Interviewer: A glutamate sits among leucines and isoleucines on the strands of the YwpF-like protein, a charge in the middle of an oily patch. That protein is our target, and its partner is a 63-residue minibinder.

The target sequence: MKSFRLCSLTVFTEANNQTTKHDIPLFEGLIINKENPNDHWLIEGLIEKGLFQFFNSLKEKNETMLVEAAITSKDNPPASFVAKVRIIKLINDHLQLLLEAKRLTRKDTFSEIILKDLIDRGISGENLLKDFKRIKKERGVEFRKLVENDIKEMKEKNYF

The starting binder: MDKEFYYFLLSFYLLAVENESDIKELRKHLKSRGIKVNVSDKELLKIAKKYKDDHEAFVKYFQ

Computed backbone of the complex, before any changes:
Amino acid sequence: MKSFRLCSLTVFTEANNQTTKHDIPLFEGLIINKENPNDHWLIEGLIEKGLFQFFNSLKEKNETMLVEAAITSKDNPPASFVAKVRIIKLINDHLQLLLEAKRLTRKDTFSEIILKDLIDRGISGENLLKDFKRIKKERGVEFRKLVENDIKEMKEKNYF
Amino acid sequence: MDKEFYYFLLSFYLLAVENESDIKELRKHLKSRGIKVNVSDKELLKIAKKYKDDHEAFVKYFQ
Repeated sequence: MKSFRLCSLTVFTEANNQTTKHDIPLFEGLIINKENPNDHWLIEGLIEKGLFQFFNSLKEKNETMLVEAAITSKDNPPASFVAKVRIIKLINDHLQLLLEAKRLTRKDTFSEIILKDLIDRGISGENLLKDFKRIKKERGVEFRKLVENDIKEMKEKNYF
Repeated sequence: MDKEFYYFLLSFYLLAVENESDIKELRKHLKSRGIKVNVSDKELLKIAKKYKDDHEAFVKYFQ
């Protein structure tokens, strides 16, 4: 395994066909690549205690979420994951958040996957660019459908 | 306060360790906190798995 600094954490949740982006402030952050065939990762953050009910609800429901993390530097392009909450625990005035995650790593890049899907659906011209930018930014229902097998696998499996 | 935070981070490494190659990162973390471990990688892996959910017991093993 290899450990890295977790510099930013973004969580995407879905309710009533709406995707909400949550930027999670970190007092401390650590991310581990397990370096196994399943591309398993562990994500840890020390976060404000006001987030307890948010993450504890996700943990109790065993909800899978889409996650973006900047690794090593805030300026790095974020890596994308499907994740679920393993630990949410109060320590002094902060929370330990531990996510088990699978990196959304494909032979093709996510950009190529989105473009192929739009092209296969017959979308072209200015609409192709518009829809590509929207899907890439929002991580909404269309993006979740492209990664639905990864979401299902994460929801059904425990990595430790 | 600093001690509790250290144990909190240590639990993360103990959960992550599955094999002898993972021990390198655990040793690196322990060394950064001034904990010297004078056992083999195989023995450290055994101890890490034994105390996976009990980081206080893990640290006491080396005191």

How do they meet?

Designer: The binder's Phe8 and Phe12 lie against that glutamate, target Glu44, and its hydrophobic neighbours. All structures and binding effects here are computed predictions, and none is an experimental finding. Each mutant is built on and compared with the reference, the best binder so far.

Interviewer: Is the Glu4Gln, Val17Gln mutant affinity-enhancing, affinity-reducing or neutral?

Designer: Affinity-reducing, as predicted. Originally Glu4 only grazes target Asn92, and Val17 target Met1. The mutant cannot be placed reliably, so contacts don't explain the decline.

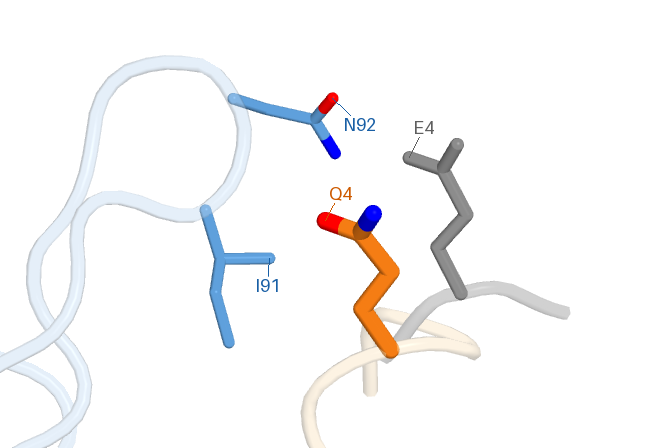
Glu4Gln near target Ile91 and Asn92, with the old side chain gray, the new one orange and target residues blue. These views use one predicted model apiece and draw its polar contacts as dashes; some don't hold up in repeat predictions, and the text doesn't count them.

Interviewer: Does Glu4Ala with Leu9Gly leave binding intact?

Designer: Yes, and predicted binding improves, making this the reference. Ala4 rests on target Leu46 and Ile91, which plausibly suit a nonpolar group. Where Leu9 hardly reaches target Glu44, Gly9 makes a backbone hydrogen bond to it. Either substitution could be responsible.

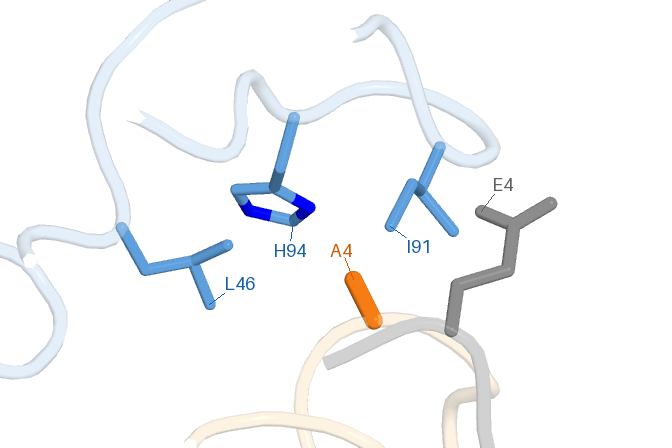
Glu4Ala by target Leu46, Ile91 and His94, with the old binder laid onto the new pose.

Interviewer: Does Leu15Phe outperform the reference?

Designer: No, predicted performance is on par, so leucine stays. The ring keeps leucine's contacts with target Arg86 and Leu98 and adds Leu42 and Phe160, but touching more surface brings no evident benefit.

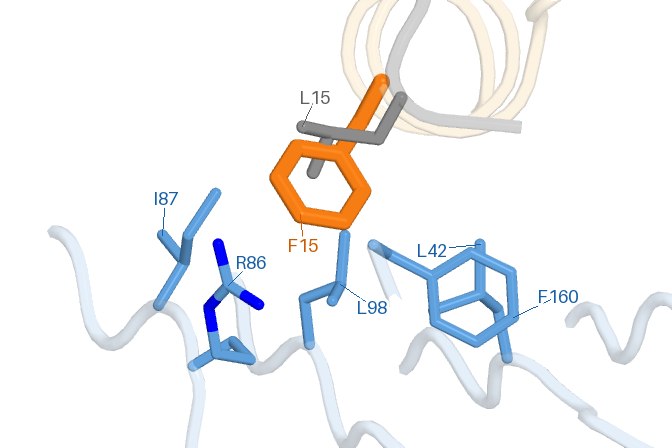
Leu15Phe among target Leu42, Arg86, Leu98 and Phe160.

Interviewer: How does Asp2Thr affect the bound state?

Designer: Its modelled stability is essentially unaltered, and Asp2 stays. Threonine gives up the hydrogen bond to target Asn92, suggesting that this bond is worth little.

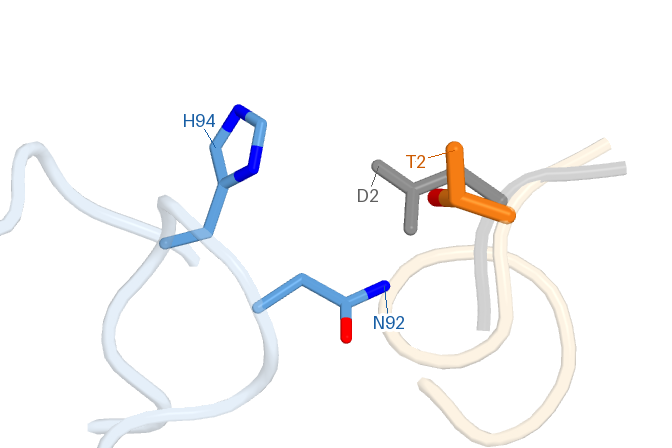
Asp2Thr beside target Asn92 and His94.

Interviewer: Is Phe12Tyr predicted to be an improvement?

Designer: No, a step backward. Phe12 nestles among target Leu30, Ile32, Leu42, Glu44 and Leu98. An added hydroxyl may be hard to accommodate there, though the mutant gives no dependable structure to confirm that.

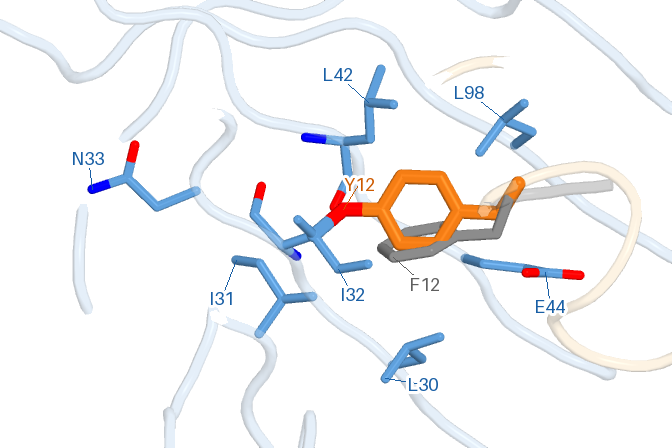
Phe12Tyr among target Leu30, Ile32, Leu42, Glu44 and Leu98.

Interviewer: How would you classify Leu15Val?

Designer: As affinity-enhancing in the prediction, and it becomes the reference. In the binder's second helix, valine keeps target Arg86 and Leu98 and adds Leu42. Phenylalanine also reaches Leu42, so that contact alone is no explanation; the compact shape may simply fit better.

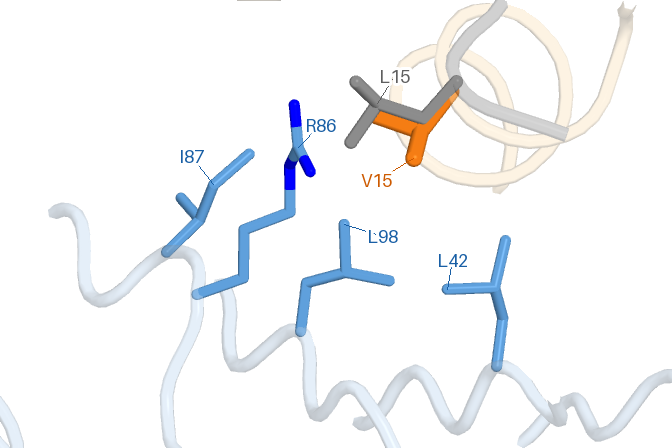
Leu15Val against target Leu42, Arg86 and Leu98.

Interviewer: Does Asp53Thr leave binding intact?

Designer: No, it severely impairs predicted binding. Asp53, in a binder loop, forms a salt bridge with target Arg86. Uncharged threonine holds no lasting contact, which points to the charge pair as important.

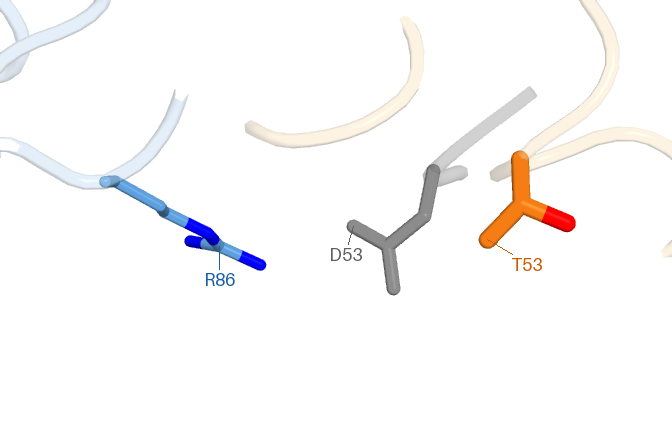
Asp53Thr near target Arg86.

Interviewer: Does Phe8Met with Ala16Val outperform the reference?

Designer: No, it is predicted to underperform badly. Phe8 covers target Glu28 to Leu30 and Glu44 to Leu46, whereas methionine misses Gly45 and Leu46. A flat ring probably suits the surface left open by the glycines. Val16 adds target Lys34 and Leu42 to alanine's Met1 contact, but its bulk could share the blame.

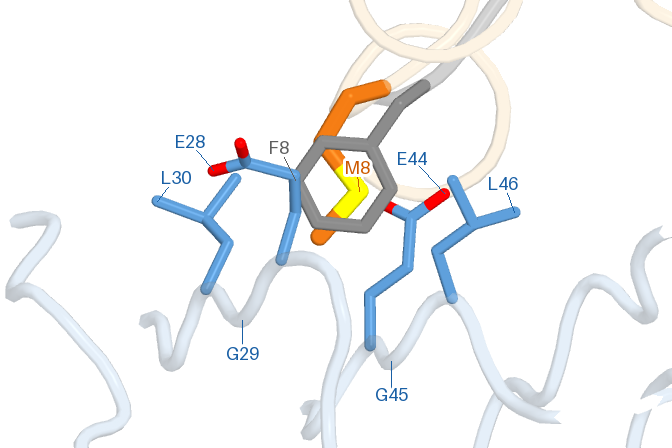
Phe8Met over target Gly29, Leu30, Glu44, Gly45 and Leu46.

Interviewer: What do Asp2Leu and Ser11Thr do to the bound state?

Designer: They destabilise it in the model. Leu2 loses the hydrogen bond to target Asn92, while Thr11 keeps serine's bond to target Gln96. Since Asp2Thr loses the former harmlessly, I suspect an exposed leucine or the extra methyl at position 11.

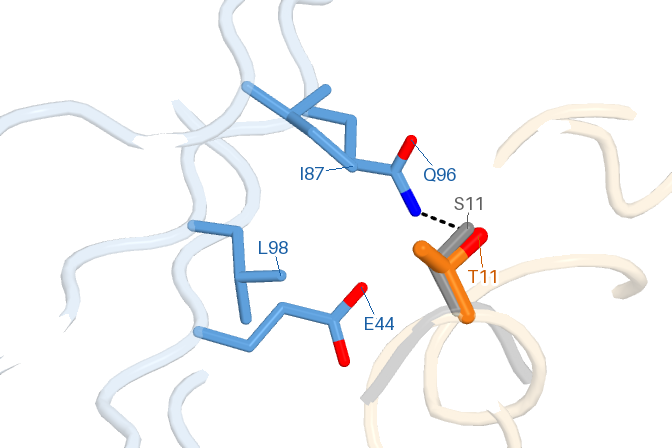
Ser11Thr near target Glu44, Ile87, Gln96 and Leu98.

Interviewer: Is Phe5Ile with His55Asn a predicted improvement?

Designer: No, roughly equal, so neither is kept. Ile5 retains target Glu28 but lets go of Phe27, Leu46 and His94. Asn55 hydrogen-bonds to target Lys89 and Gln96, which histidine only brushes. The effects may cancel, or both may be small.

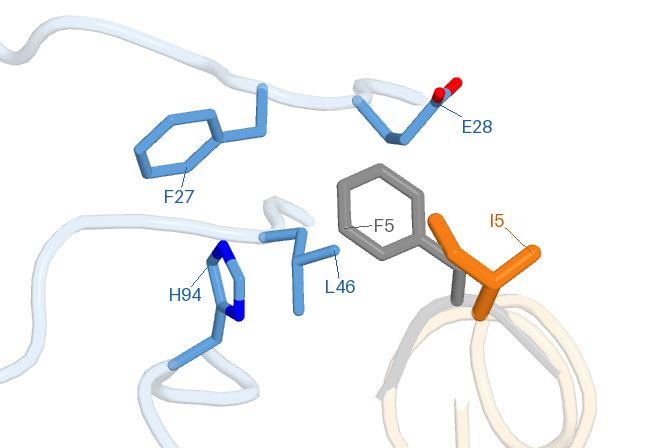
Phe5Ile beside target Phe27, Glu28, Leu46 and His94.

Interviewer: Classify Ala4Glu with Ala16Glu.

Designer: Strongly affinity-reducing, by prediction, with no trustworthy bound arrangement. In the reference, Ala4 touches target Leu46, Ile91 and His94, and Ala16 touches target Met1. Larger, charged side chains may be costly to bury at either spot.

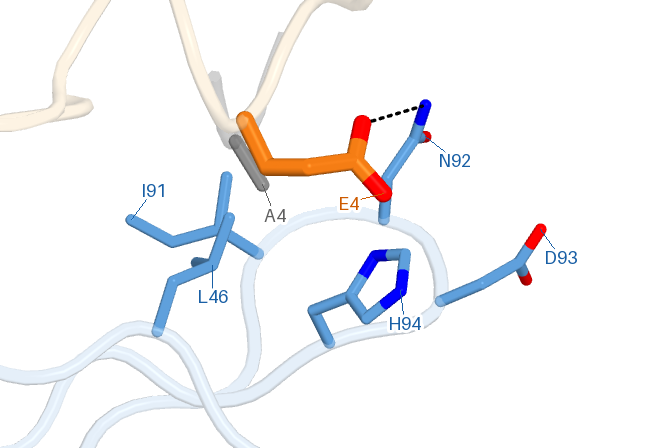
Ala4Glu near target Leu46, Ile91 and His94.

Interviewer: Is binding preserved with Ala16Lys and Val59Ala?

Designer: No, predicted binding falls sharply, and the binder's placement is uncertain. Lysine replaces a methyl against target Met1 and might repel target Lys34. Val59 has no consistent target contact, but trimming it could loosen the binder's own fold.

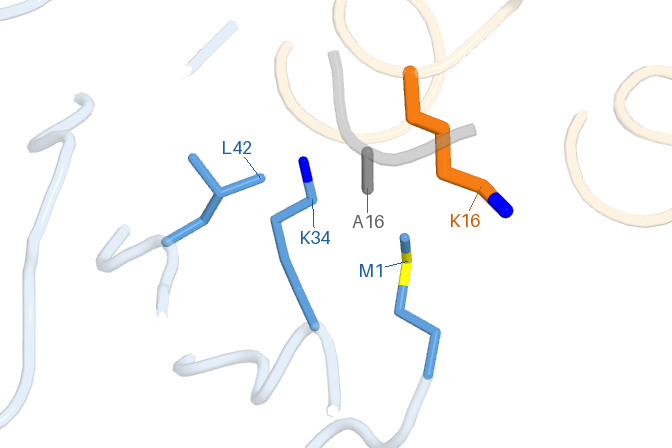
Ala16Lys near target Met1, Lys34 and Leu42.

Interviewer: Does Asp53Gln beat the reference?

Designer: No, it falls far behind in the prediction. Like threonine, glutamine forfeits the salt bridge to target Arg86. Polarity alone apparently cannot replace the negative charge.

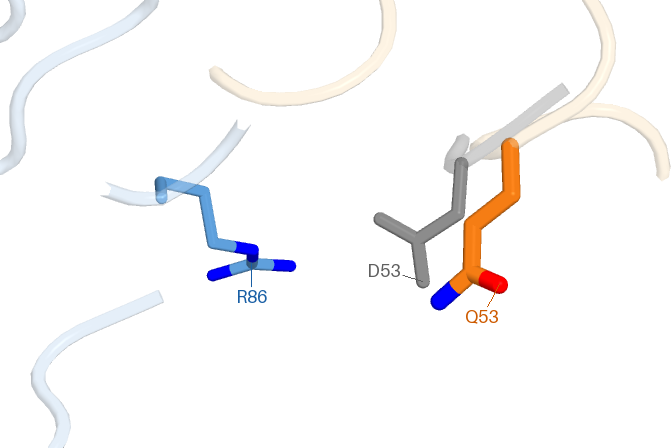
Asp53Gln near target Arg86.

Interviewer: How would you characterise the impact of Ser11Arg?

Designer: The modelled bound state is greatly destabilised. Arginine still hydrogen-bonds to target Gln96 and reaches Ile87, but brings positive charge close to target Lys89. Binder Asp53 also loses its salt bridge, so repulsion and displacement may both contribute.

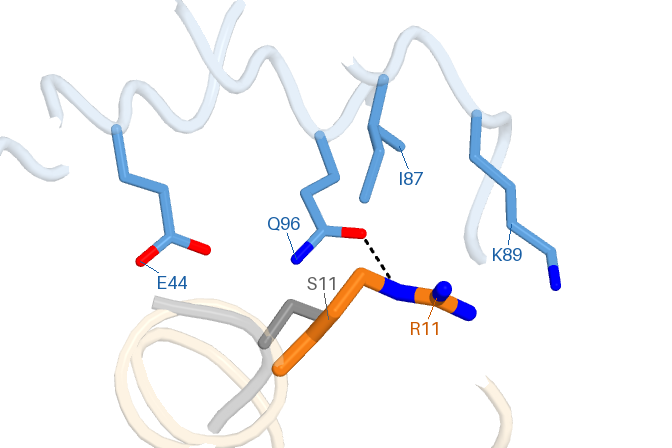
Ser11Arg beside target Ile87, Lys89 and Gln96.

Interviewer: Is Phe5His with Phe12Pro predicted to be an improvement?

Designer: Yes, a large one, and this becomes the reference. His5 keeps target Glu28 and Leu46, and Pro12 keeps target Ile32, Glu44 and Leu98, each touching less than before. Meanwhile binder Tyr13 gains target Met1 and Ile32, and binder Val15 gains target Phe160. Proline may stiffen the start of the second helix and let its neighbours settle closer, but neither substitution is tested alone.

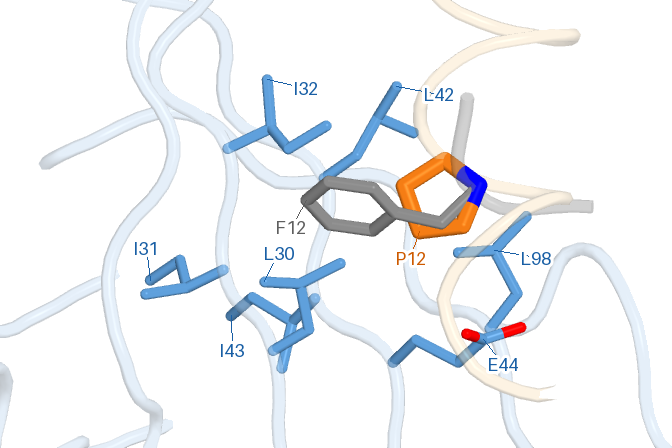
Phe12Pro among target Leu30, Ile32, Glu44 and Leu98.

Interviewer: Where do you class Asp2Asn with Phe8Arg?

Designer: As strongly affinity-reducing in the model. Position 2 loses only glancing contacts. Arg8 forms salt bridges with target Glu28 and Glu44 but leaves Gly29, Leu30 and Gly45, while binder Ala4 slips off target Leu46. The charge pairs seem a poor exchange for the ring, though Asn2 may contribute.

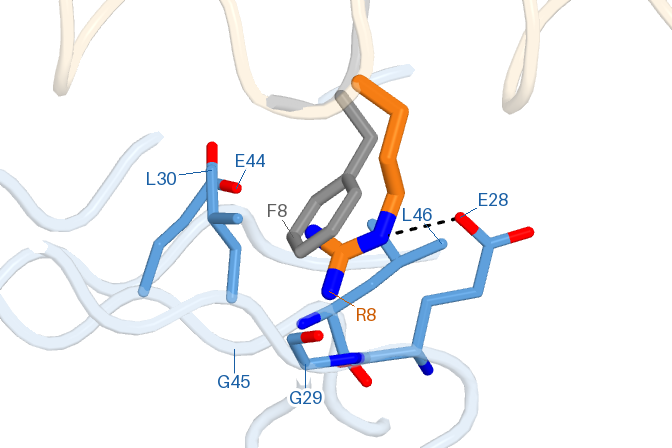
Phe8Arg over target Glu28, Leu30, Glu44 and Leu46.

Interviewer: Do Pro12Ala and Tyr13Leu leave binding intact?

Designer: Yes, predicted binding is essentially untouched, and the reference stands. Ala12 trades target Ile32 and Leu98 for a backbone hydrogen bond to Glu44. Leu13 keeps target Ile32 but loses Met1 and the hydrogen bond to Ser3. Proline thus looks dispensable, and smallness may matter more than rigidity.

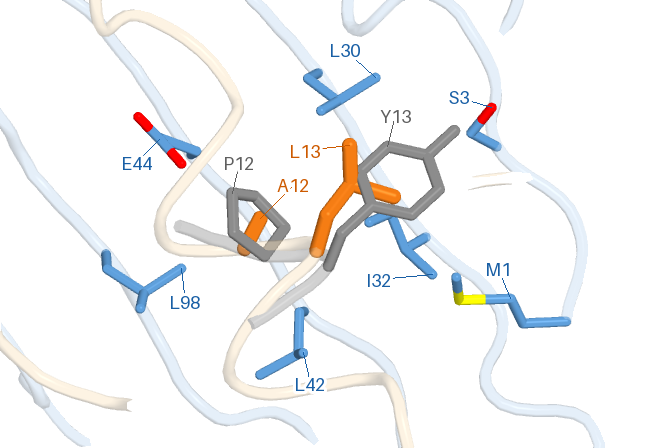
Pro12Ala and Tyr13Leu near target Met1, Ser3, Ile32, Glu44 and Leu98.

Interviewer: Does Ala4Ile with His55Asn outperform the reference?

Designer: No, they are predicted to be level, so neither is adopted. Ile4 keeps target Leu46 and Ile91 and swaps His94 for Asn92. Asn55 exchanges contact with target Gln96 for a hydrogen bond to Lys89. Binder His5 loses its packing, perhaps offsetting any gain.

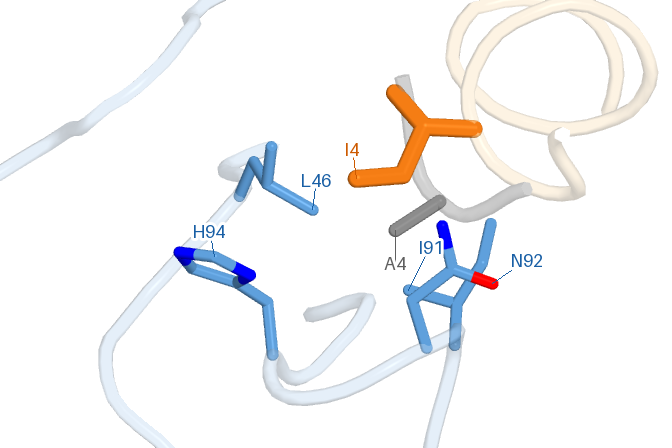
Ala4Ile beside target Leu46, Ile91, Asn92 and His94.

Interviewer: Which design is best overall?

Designer: The one carrying Glu4Ala, Phe5His, Leu9Gly, Phe12Pro and Leu15Val. Its interface is confidently modelled, and it is predicted to bind far better than the start.

Its sequence: MDKAHYYFGLSPYLVAVENESDIKELRKHLKSRGIKVNVSDKELLKIAKKYKDDHEAFVKYFQ

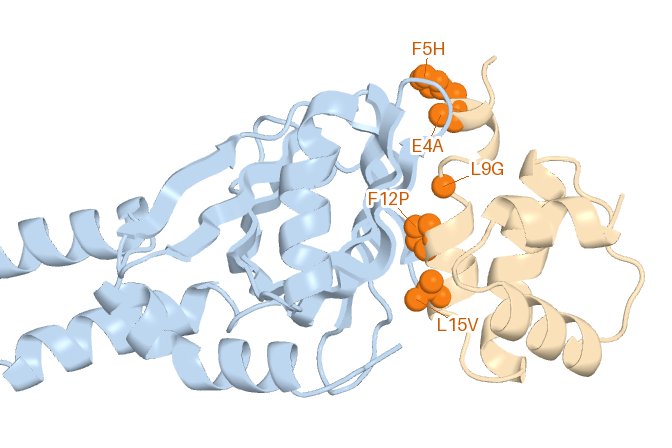
The whole final complex, target pale blue and binder pale orange, with side chains that differ from the start as orange spheres.

Interviewer: What does this target want from a binder?

Designer: The predictions favour one flat ring, binder Phe8, across target Gly29, Leu30, Gly45 and Leu46, with compact residues nearby. Those include Gly9, offering its backbone to target Glu44, proline or alanine at position 12, and Val15 against target Leu42 and Leu98. A nonpolar residue at position 4 suits target Leu46 and Ile91. Among polar contacts, they favour binder Asp53 opposite target Arg86, and a small Ser11 bonded to target Gln96.

They disfavour neutralising position 53, arginine at 11 and tyrosine at 12. Replacing Phe8 or enlarging Ala16 also looks costly, although that evidence, like the case for the choices at 4 and 9 and a small residue at 12, comes from paired substitutions.